# A nanobody against a viral replication-associated protein

Target, a viral replication-associated protein or one domain of it: MGILSIVLRGISGVGKSVLTHYLERVLHKLGKRVAVISKDAYRTYLNEREGYHYTKEEERRVTEWYRETYRRTAERDDLDYIICDNTHTREEEVLIPCTLTGNVEKAVVIFVGNNTSRTNSSVPEEVIERQRSELEETTPLMINLYAGGAIEWFVIPPRSSDENVAREMIEEFEIIKQECI

Starting nanobody: QVQLQESGGGLEQAGDSLRLSCAASGLTSSTYGMGWFRQAPGKEREFVAYINLYVDITYYTNSVKGRFTISRDNAKNTVYLQMNSLKPEDTAVYYCARARGYRLLSSPSDADYWGQGTQVTVSS

Backbone model:
Amino acid sequence: MGILSIVLRGISGVGKSVLTHYLERVLHKLGKRVAVISKDAYRTYLNEREGYHYTKEEERRVTEWYRETYRRTAERDDLDYIICDNTHTREEEVLIPCTLTGNVEKAVVIFVGNNTSRTNSSVPEEVIERQRSELEETTPLMINLYAGGAIEWFVIPPRSSDENVAREMIEEFEIIKQECI
Amino acid sequence: QVQLQESGGGLEQAGDSLRLSCAASGLTSSTYGMGWFRQAPGKEREFVAYINLYVDITYYTNSVKGRFTISRDNAKNTVYLQMNSLKPEDTAVYYCARARGYRLLSSPSDADYWGQGTQVTVSS
Repeated sequence: MGILSIVLRGISGVGKSVLTHYLERVLHKLGKRVAVISKDAYRTYLNEREGYHYTKEEERRVTEWYRETYRRTAERDDLDYIICDNTHTREEEVLIPCTLTGNVEKAVVIFVGNNTSRTNSSVPEEVIERQRSELEETTPLMINLYAGGAIEWFVIPPRSSDENVAREMIEEFEIIKQECI
Repeated sequence: QVQLQESGGGLEQAGDSLRLSCAASGLTSSTYGMGWFRQAPGKEREFVAYINLYVDITYYTNSVKGRFTISRDNAKNTVYLQMNSLKPEDTAVYYCARARGYRLLSSPSDADYWGQGTQVTVSS
């Protein structure tokens, strides 16, 4: 049985990491072997060792780390799932887990919907608007990937994740995996 | 139990407009998306439009982009399909559907509840 990649997609602050937490927790309770790949985790590692600034050069470095890390992880034969906990708002990000490589047979993309409220966001509005524009620009790519059979596509409201939501999604993921035999 | 009731179908001329309504009852907290499908005689049921009930996401099949608009009125539990610039190839029975779970609704297998359908006929 191959790997299913769970690809989160959405702007900063919509609850992707909370969903990742519950997905990982429920998958672990089911005895599934899971790898989590997060650009934020790598940025934290870099910051602790050498300092990290959001520059074009450092963001390109992080994206290349993501590409290589995903490639190696997809070659493993001891995993059931990969969780890609990133915004996936740009084409190069989307194509990393959605091109299907190694032992990955399918990707499920979970679009965590936009939050139009600004009252509780620590991310500057300019960054959020750029991410919204990037999501819109990459929607045709997502439609093509879905039509070509590389992905299944899920949508949830922002900051709505809990253990029940994760459990319901994982039930669907297991059906999708069985269909890929 | 979820029930979906379409209305607003009819006979129109090419270039005219028509608005379909889908009144929904029995929706639960797990209902996140609704949409429209259509089925022409002798063809399979095909996706037309999708709207999420909680976030600002809409999605259309290519042949209706720019002509059709899906919208919602949550106070009335109603989803609408505004069909402008109608063409004879839009002739079909139109079905309202609810997305199964959290899935994006783009094929019939993504839906778990259907309305009875409303006929739209467009003459040249």

The site centers on target strand residues E152 to I156, flanked by F111, P157 and helical residues including I143, Y146 and E172. The nanobody meets it mainly through its CDR2 and CDR3 loops. Numbering is sequential along each chain, with no antibody scheme.

All structures and binding effects here are computed, not measured in a laboratory. Each variant makes one substitution in the baseline, the best binder design so far.

## CDR3 and CDR2 along the target's strands

Compared with the baseline, does Y102R improve binding?

Prediction: No, binding declines. In CDR3, Y102 lies against target I156, V165, E168 and M169, hydrogen-bonds to E168 and pairs backbones with V155. The variant has no reliable pose, but arginine plausibly suits this largely nonpolar patch less than a ring does.

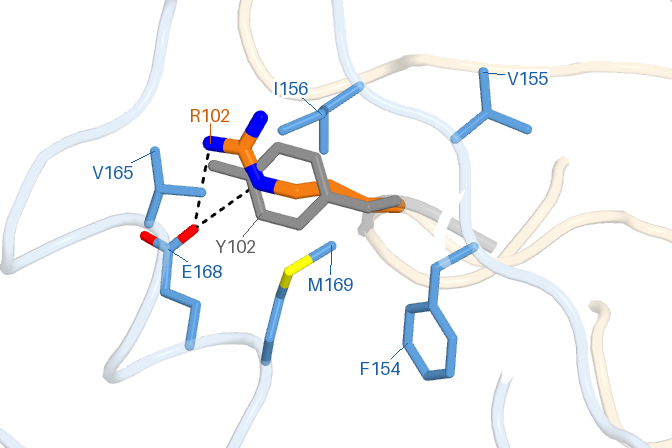
Y102R near target I156, V165, E168 and M169, with the old side chain gray, the new one orange and target residues blue. Dashes in these pictures mark polar contacts in a single prediction; the text follows the consensus of the predictions, so the two can differ.

Is the interaction likely to be reinforced by Y50D?

Prediction: No, it is likely undermined. In CDR2, Y50 only grazes target V155. The variant's placement is uncertain, though a charge beside that nonpolar residue may be costly.

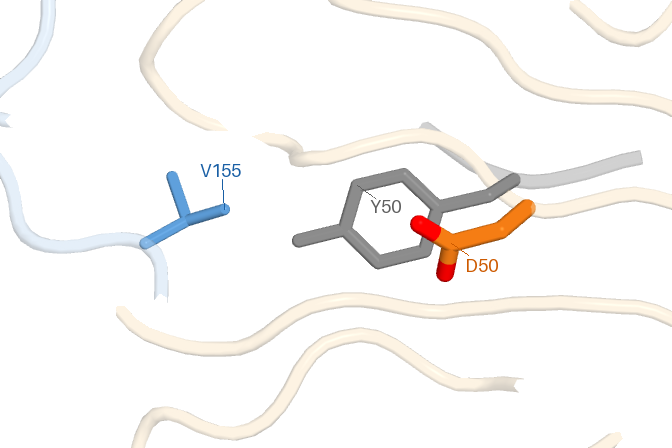
Y50D beside target V155.

Judge the Y102K variant: does binding drop?

Prediction: Yes, it drops sharply, and no trustworthy pose emerges. Lysine could in principle pair with target E168, but that apparently cannot replace tyrosine's broad contact.

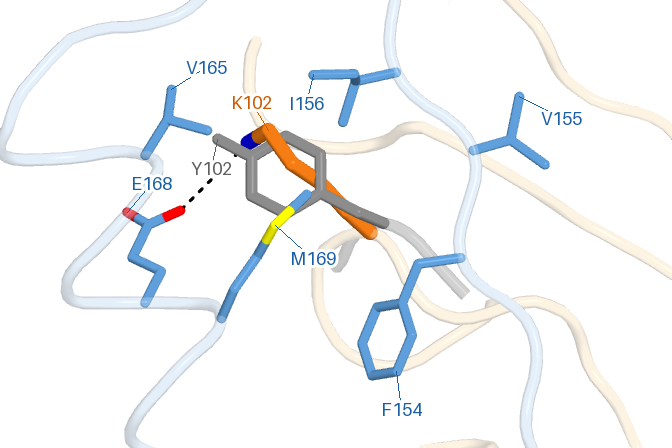
Y102K near target I156, V165, E168 and M169.

Might Y50V be expected to bind more poorly?

Prediction: No, binding should be similar, and the baseline stays. Valine makes no lasting target contact, so the brush with target V155 seems dispensable. Aspartate's problem is therefore probably more than the missing ring.

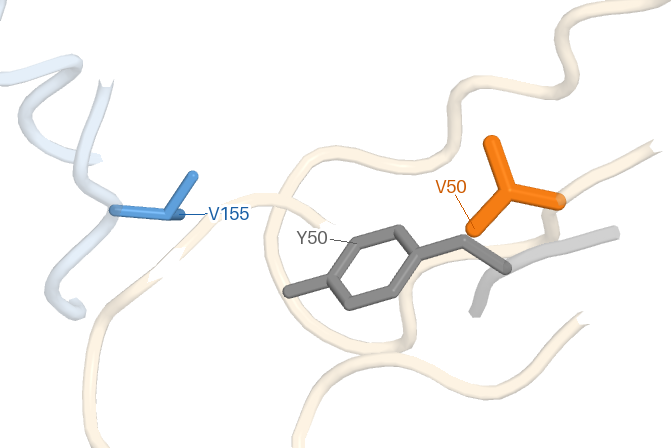
Y50V beside target V155.

Does Y102I improve on the baseline's binding?

Prediction: No, binding declines steeply. Without a dependable pose we can only infer why: isoleucine is nonpolar, but lacks tyrosine's reach and its hydroxyl for target E168.

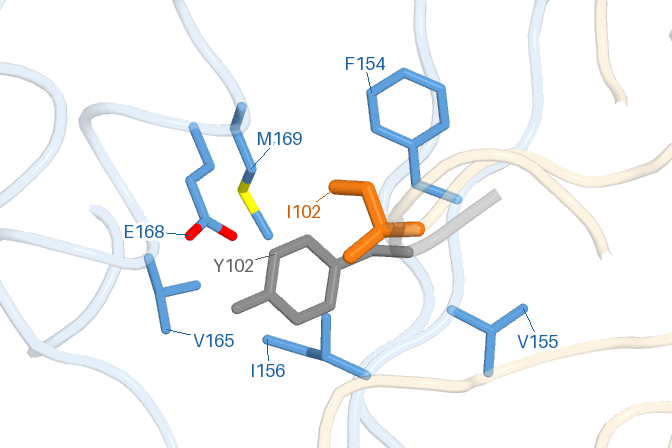
Y102I near target I156, V165, E168 and M169.

Is L104K likely to reinforce the interaction?

Prediction: No, it is likely to undermine it badly. In CDR3, L104 pairs backbones with target W153 and rests against W153 and V155. The variant's pose is unresolved, but burying a charge there would be expensive.

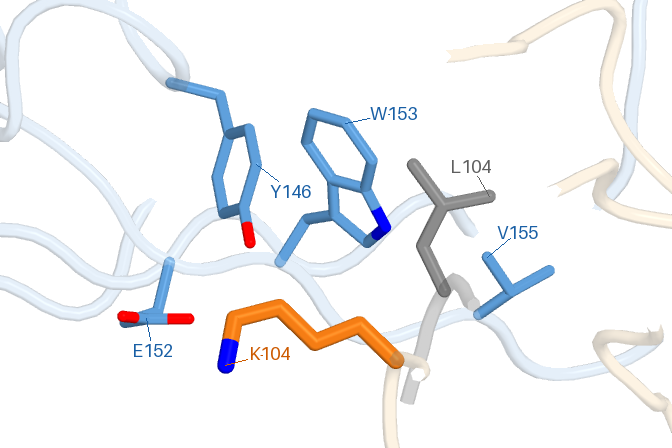
L104K near target W153 and V155.

Judge R103Y: does binding drop?

Prediction: Yes, it drops greatly. In CDR3, R103 forms salt bridges to target E152 and E172 while lying against F154. Neutral tyrosine cannot form such bridges, a likely cause, although the variant cannot be placed reliably.

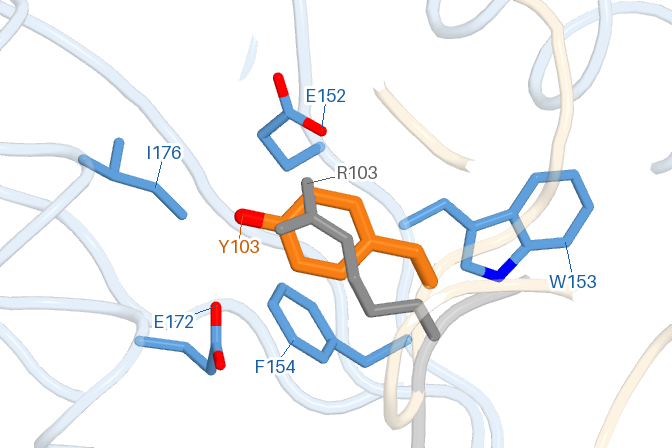
R103Y near target E152, F154 and E172.

Might L104F bind more poorly?

Prediction: No, binding should be similar, so leucine stays. Phenylalanine keeps the backbone bond to target W153 and the contacts with W153 and V155. The extra bulk appears to buy nothing.

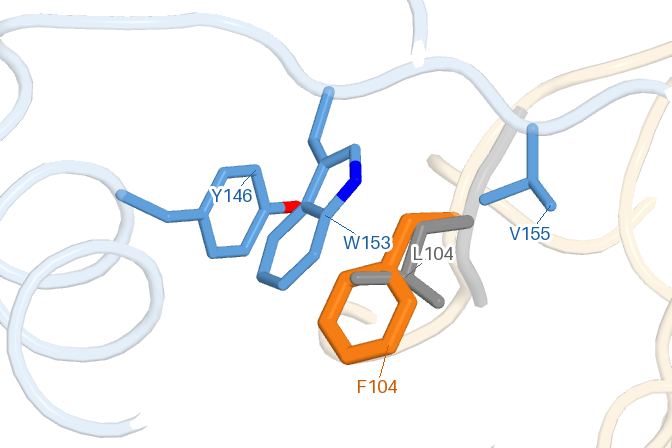
L104F near target W153 and V155.

Does R103W improve binding over the baseline?

Prediction: No, binding declines severely, with no credible pose. A large ring might cover target F154, but it offers no positive charge to E152 or E172.

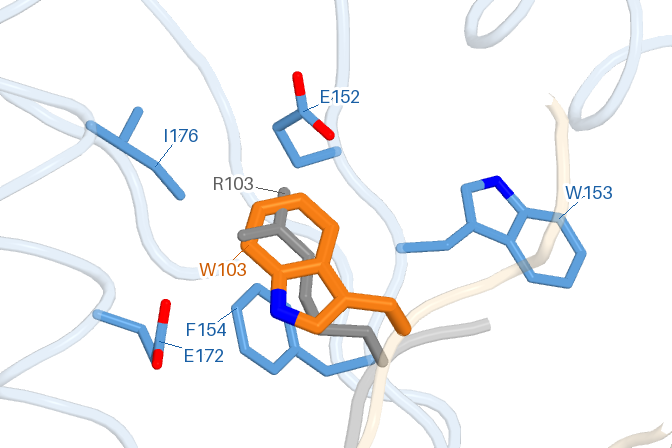
R103W near target E152, F154 and E172.

## Around target Y146 and the glutamates

Is the interaction likely to be reinforced by S106R?

Prediction: Yes, it is likely much reinforced, and this variant becomes the baseline. In CDR3, S106 touches and hydrogen-bonds to target Y146. Arginine keeps contact with Y146, adds hydrogen bonds to the backbone of Y146 and I151, and forms a salt bridge with E152. Its length and charged tip probably reach partners that serine cannot.

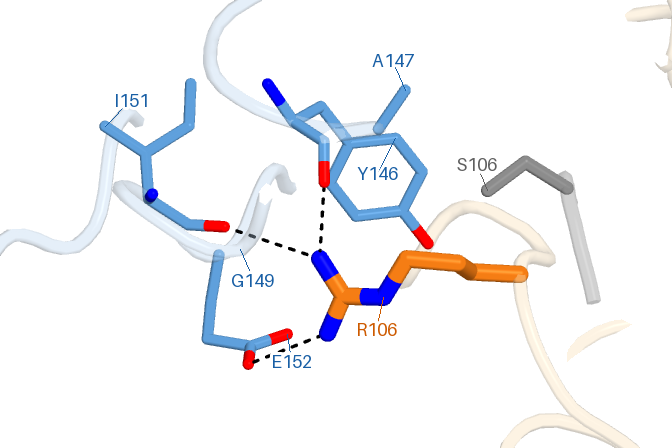
S106R near target Y146, I151 and E152.

Judge Y59W: does binding drop?

Prediction: No, it climbs, and W59 joins R106 in the baseline. In CDR2, Y59 rests on target I143 and Y146, while tryptophan also reaches A147. Covering more of this helix seems to outweigh a lost contact between binder L104 and target F154.

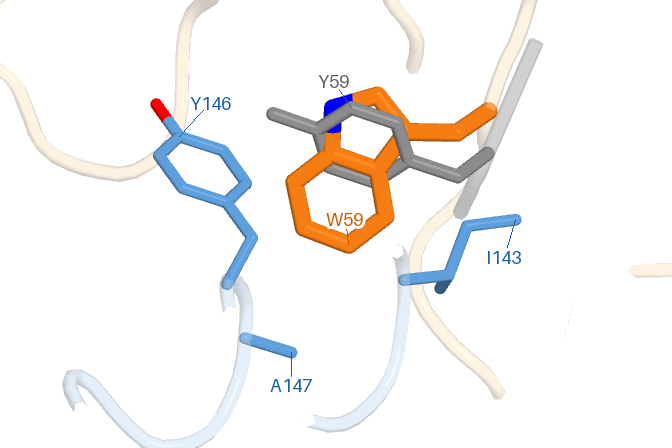
Y59W near target I143, Y146 and A147.

Might R100F be expected to bind more poorly?

Prediction: Yes, poorer binding is expected. Phenylalanine at this CDR3 position still touches target E172 but gives up arginine's salt bridge to it. Binder R103 also loses its bridge to target E152, so the cost may be shared.

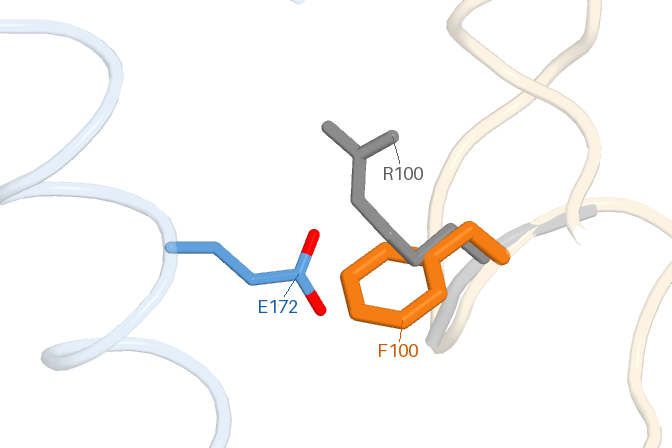
R100F beside target E172.

Against this newer baseline, does R103Y improve binding?

Prediction: No, binding again declines sharply. This time there is a pose to inspect: tyrosine touches target F154 and hydrogen-bonds to E172, but both salt bridges are gone. Binder V55 and Y102 also lose contact with target V155 and E168, respectively. A neutral hydrogen bond seems a poor substitute for the charge.

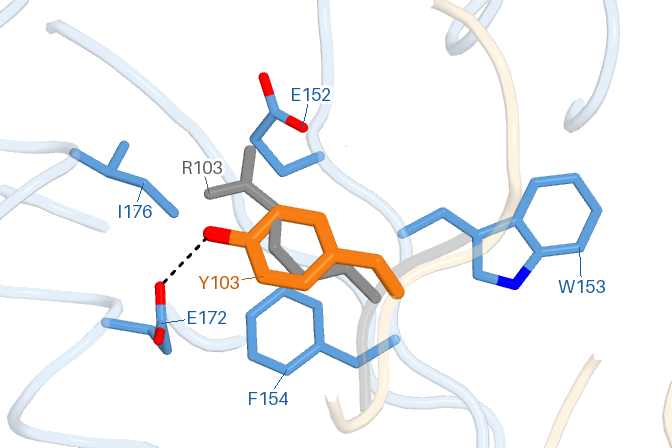
R103Y on the newer baseline, near target E152, F154 and E172.

Is W59V likely to reinforce the interaction?

Prediction: No, it is likely undermined. Where tryptophan covers target I143, Y146 and A147, valine merely skims I143 and W153. Together with tyrosine's result, this suggests that a broad side chain matters here.

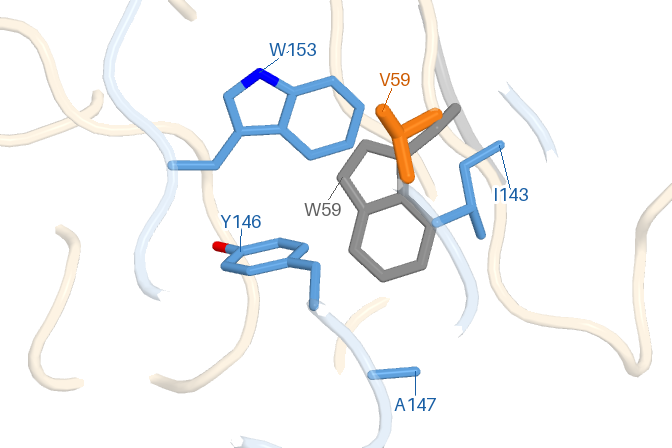
W59V near target I143, Y146, A147 and W153.

Judge R106F: does binding drop?

Prediction: Yes, it drops heavily. Phenylalanine nestles against target I143, Y146 and W153, but forfeits arginine's hydrogen bonds and its bridge to E152. Binder D110 gains a hydrogen bond to target Y146, while binder W59 loses target Y146 and A147, and binder V55 loses target V155. Arginine's advantage thus seems to lie in polar contacts more than bulk.

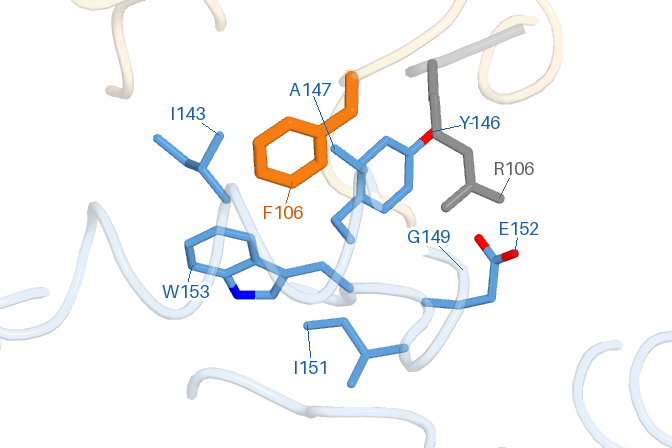
R106F near target I143, Y146, E152 and W153.

## The nonpolar surface around target W153 and V155

Might L104V bind more poorly?

Prediction: No, it should bind better, and V104 enters the baseline. Like leucine in the preceding baseline, valine touches target Y146 and W153 and hydrogen-bonds to both through its backbone. It loses target V155, and binder Y102 loses its hydrogen bond to target E168. These contacts do not explain the gain, though valine's preference for strand geometry might contribute.

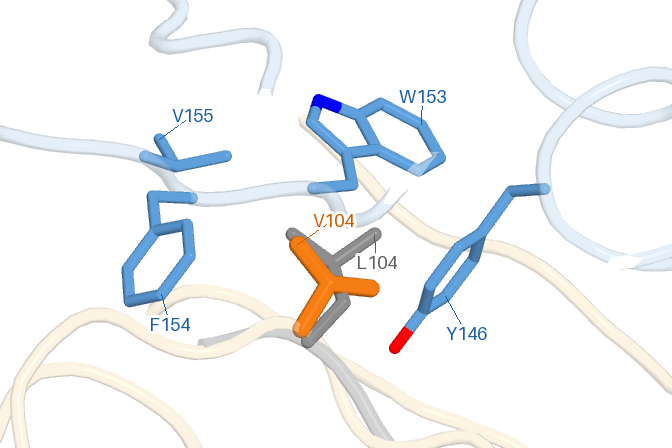
L104V near target Y146, W153 and V155.

Does Y102L improve binding over the baseline?

Prediction: No, binding declines. Tyrosine now spans target F154, I156, V165, E168 and M169, whereas leucine keeps only M169 and the backbone bond to V155. Since tyrosine is preferred even without its hydrogen bond to E168, the ring's coverage probably matters in itself.

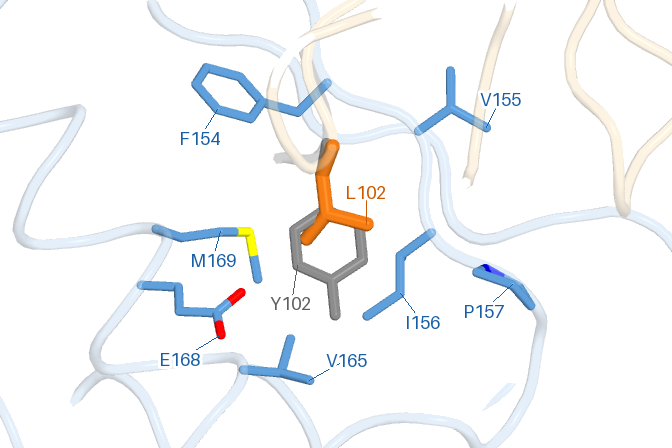
Y102L near target F154, I156, V165, E168 and M169.

Is the interaction likely to be reinforced by I57L?

Prediction: No, it is likely left as is, and isoleucine stays. In CDR2, I57 touches target F111, W153 and V155, while leucine touches only W153. The contacts do not reveal why that loss costs so little.

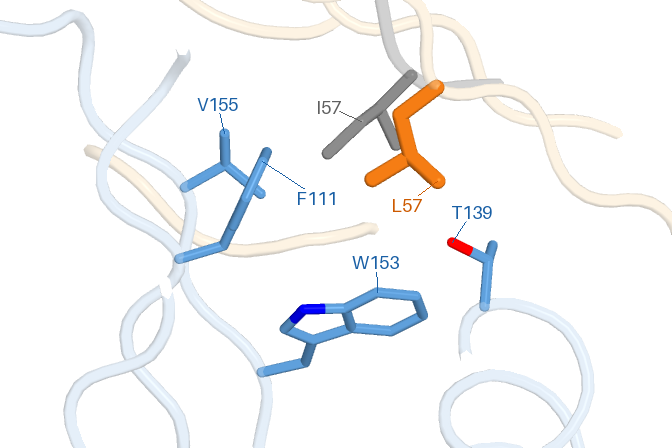
I57L near target F111, W153 and V155.

## What this target wants

The best design carries Y59W, L104V and S106R, and is predicted to bind far better than the start, with a confidently modelled interface.

Final nanobody: QVQLQESGGGLEQAGDSLRLSCAASGLTSSTYGMGWFRQAPGKEREFVAYINLYVDITWYTNSVKGRFTISRDNAKNTVYLQMNSLKPEDTAVYYCARARGYRVLRSPSDADYWGQGTQVTVSS

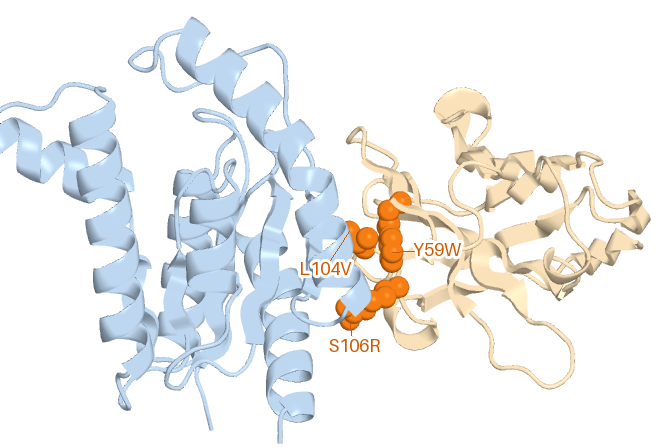
The final complex, with the target pale blue, the binder pale orange and side chains that differ from the start as orange spheres.

The predictions favor a CDR3 that pairs its backbone with the target strand at W153 and V155 and presents arginines to the neighboring glutamates. Binder R100 serves target E172, R103 bridges E152 and E172, and R106 engages E152 and the backbone of Y146 and I151. Every aromatic replacement tried for these arginines is predicted to weaken binding.

Large rings are favored elsewhere on the binder: tyrosine at 102 for the patch around target I156, V165 and M169, and tryptophan at 59 for target I143, Y146 and A147. Binder position 104 prefers a nonpolar side chain, with valine the best of those tried, while 57 accepts isoleucine or leucine and 50 accepts tyrosine or valine.

The predictions argue against aspartate at binder position 50, a small side chain at 59, aliphatic or positive replacements at 102, and lysine at 104. Positive charge is favored where it meets target E152 and E172, and disfavored where it replaces nonpolar packing.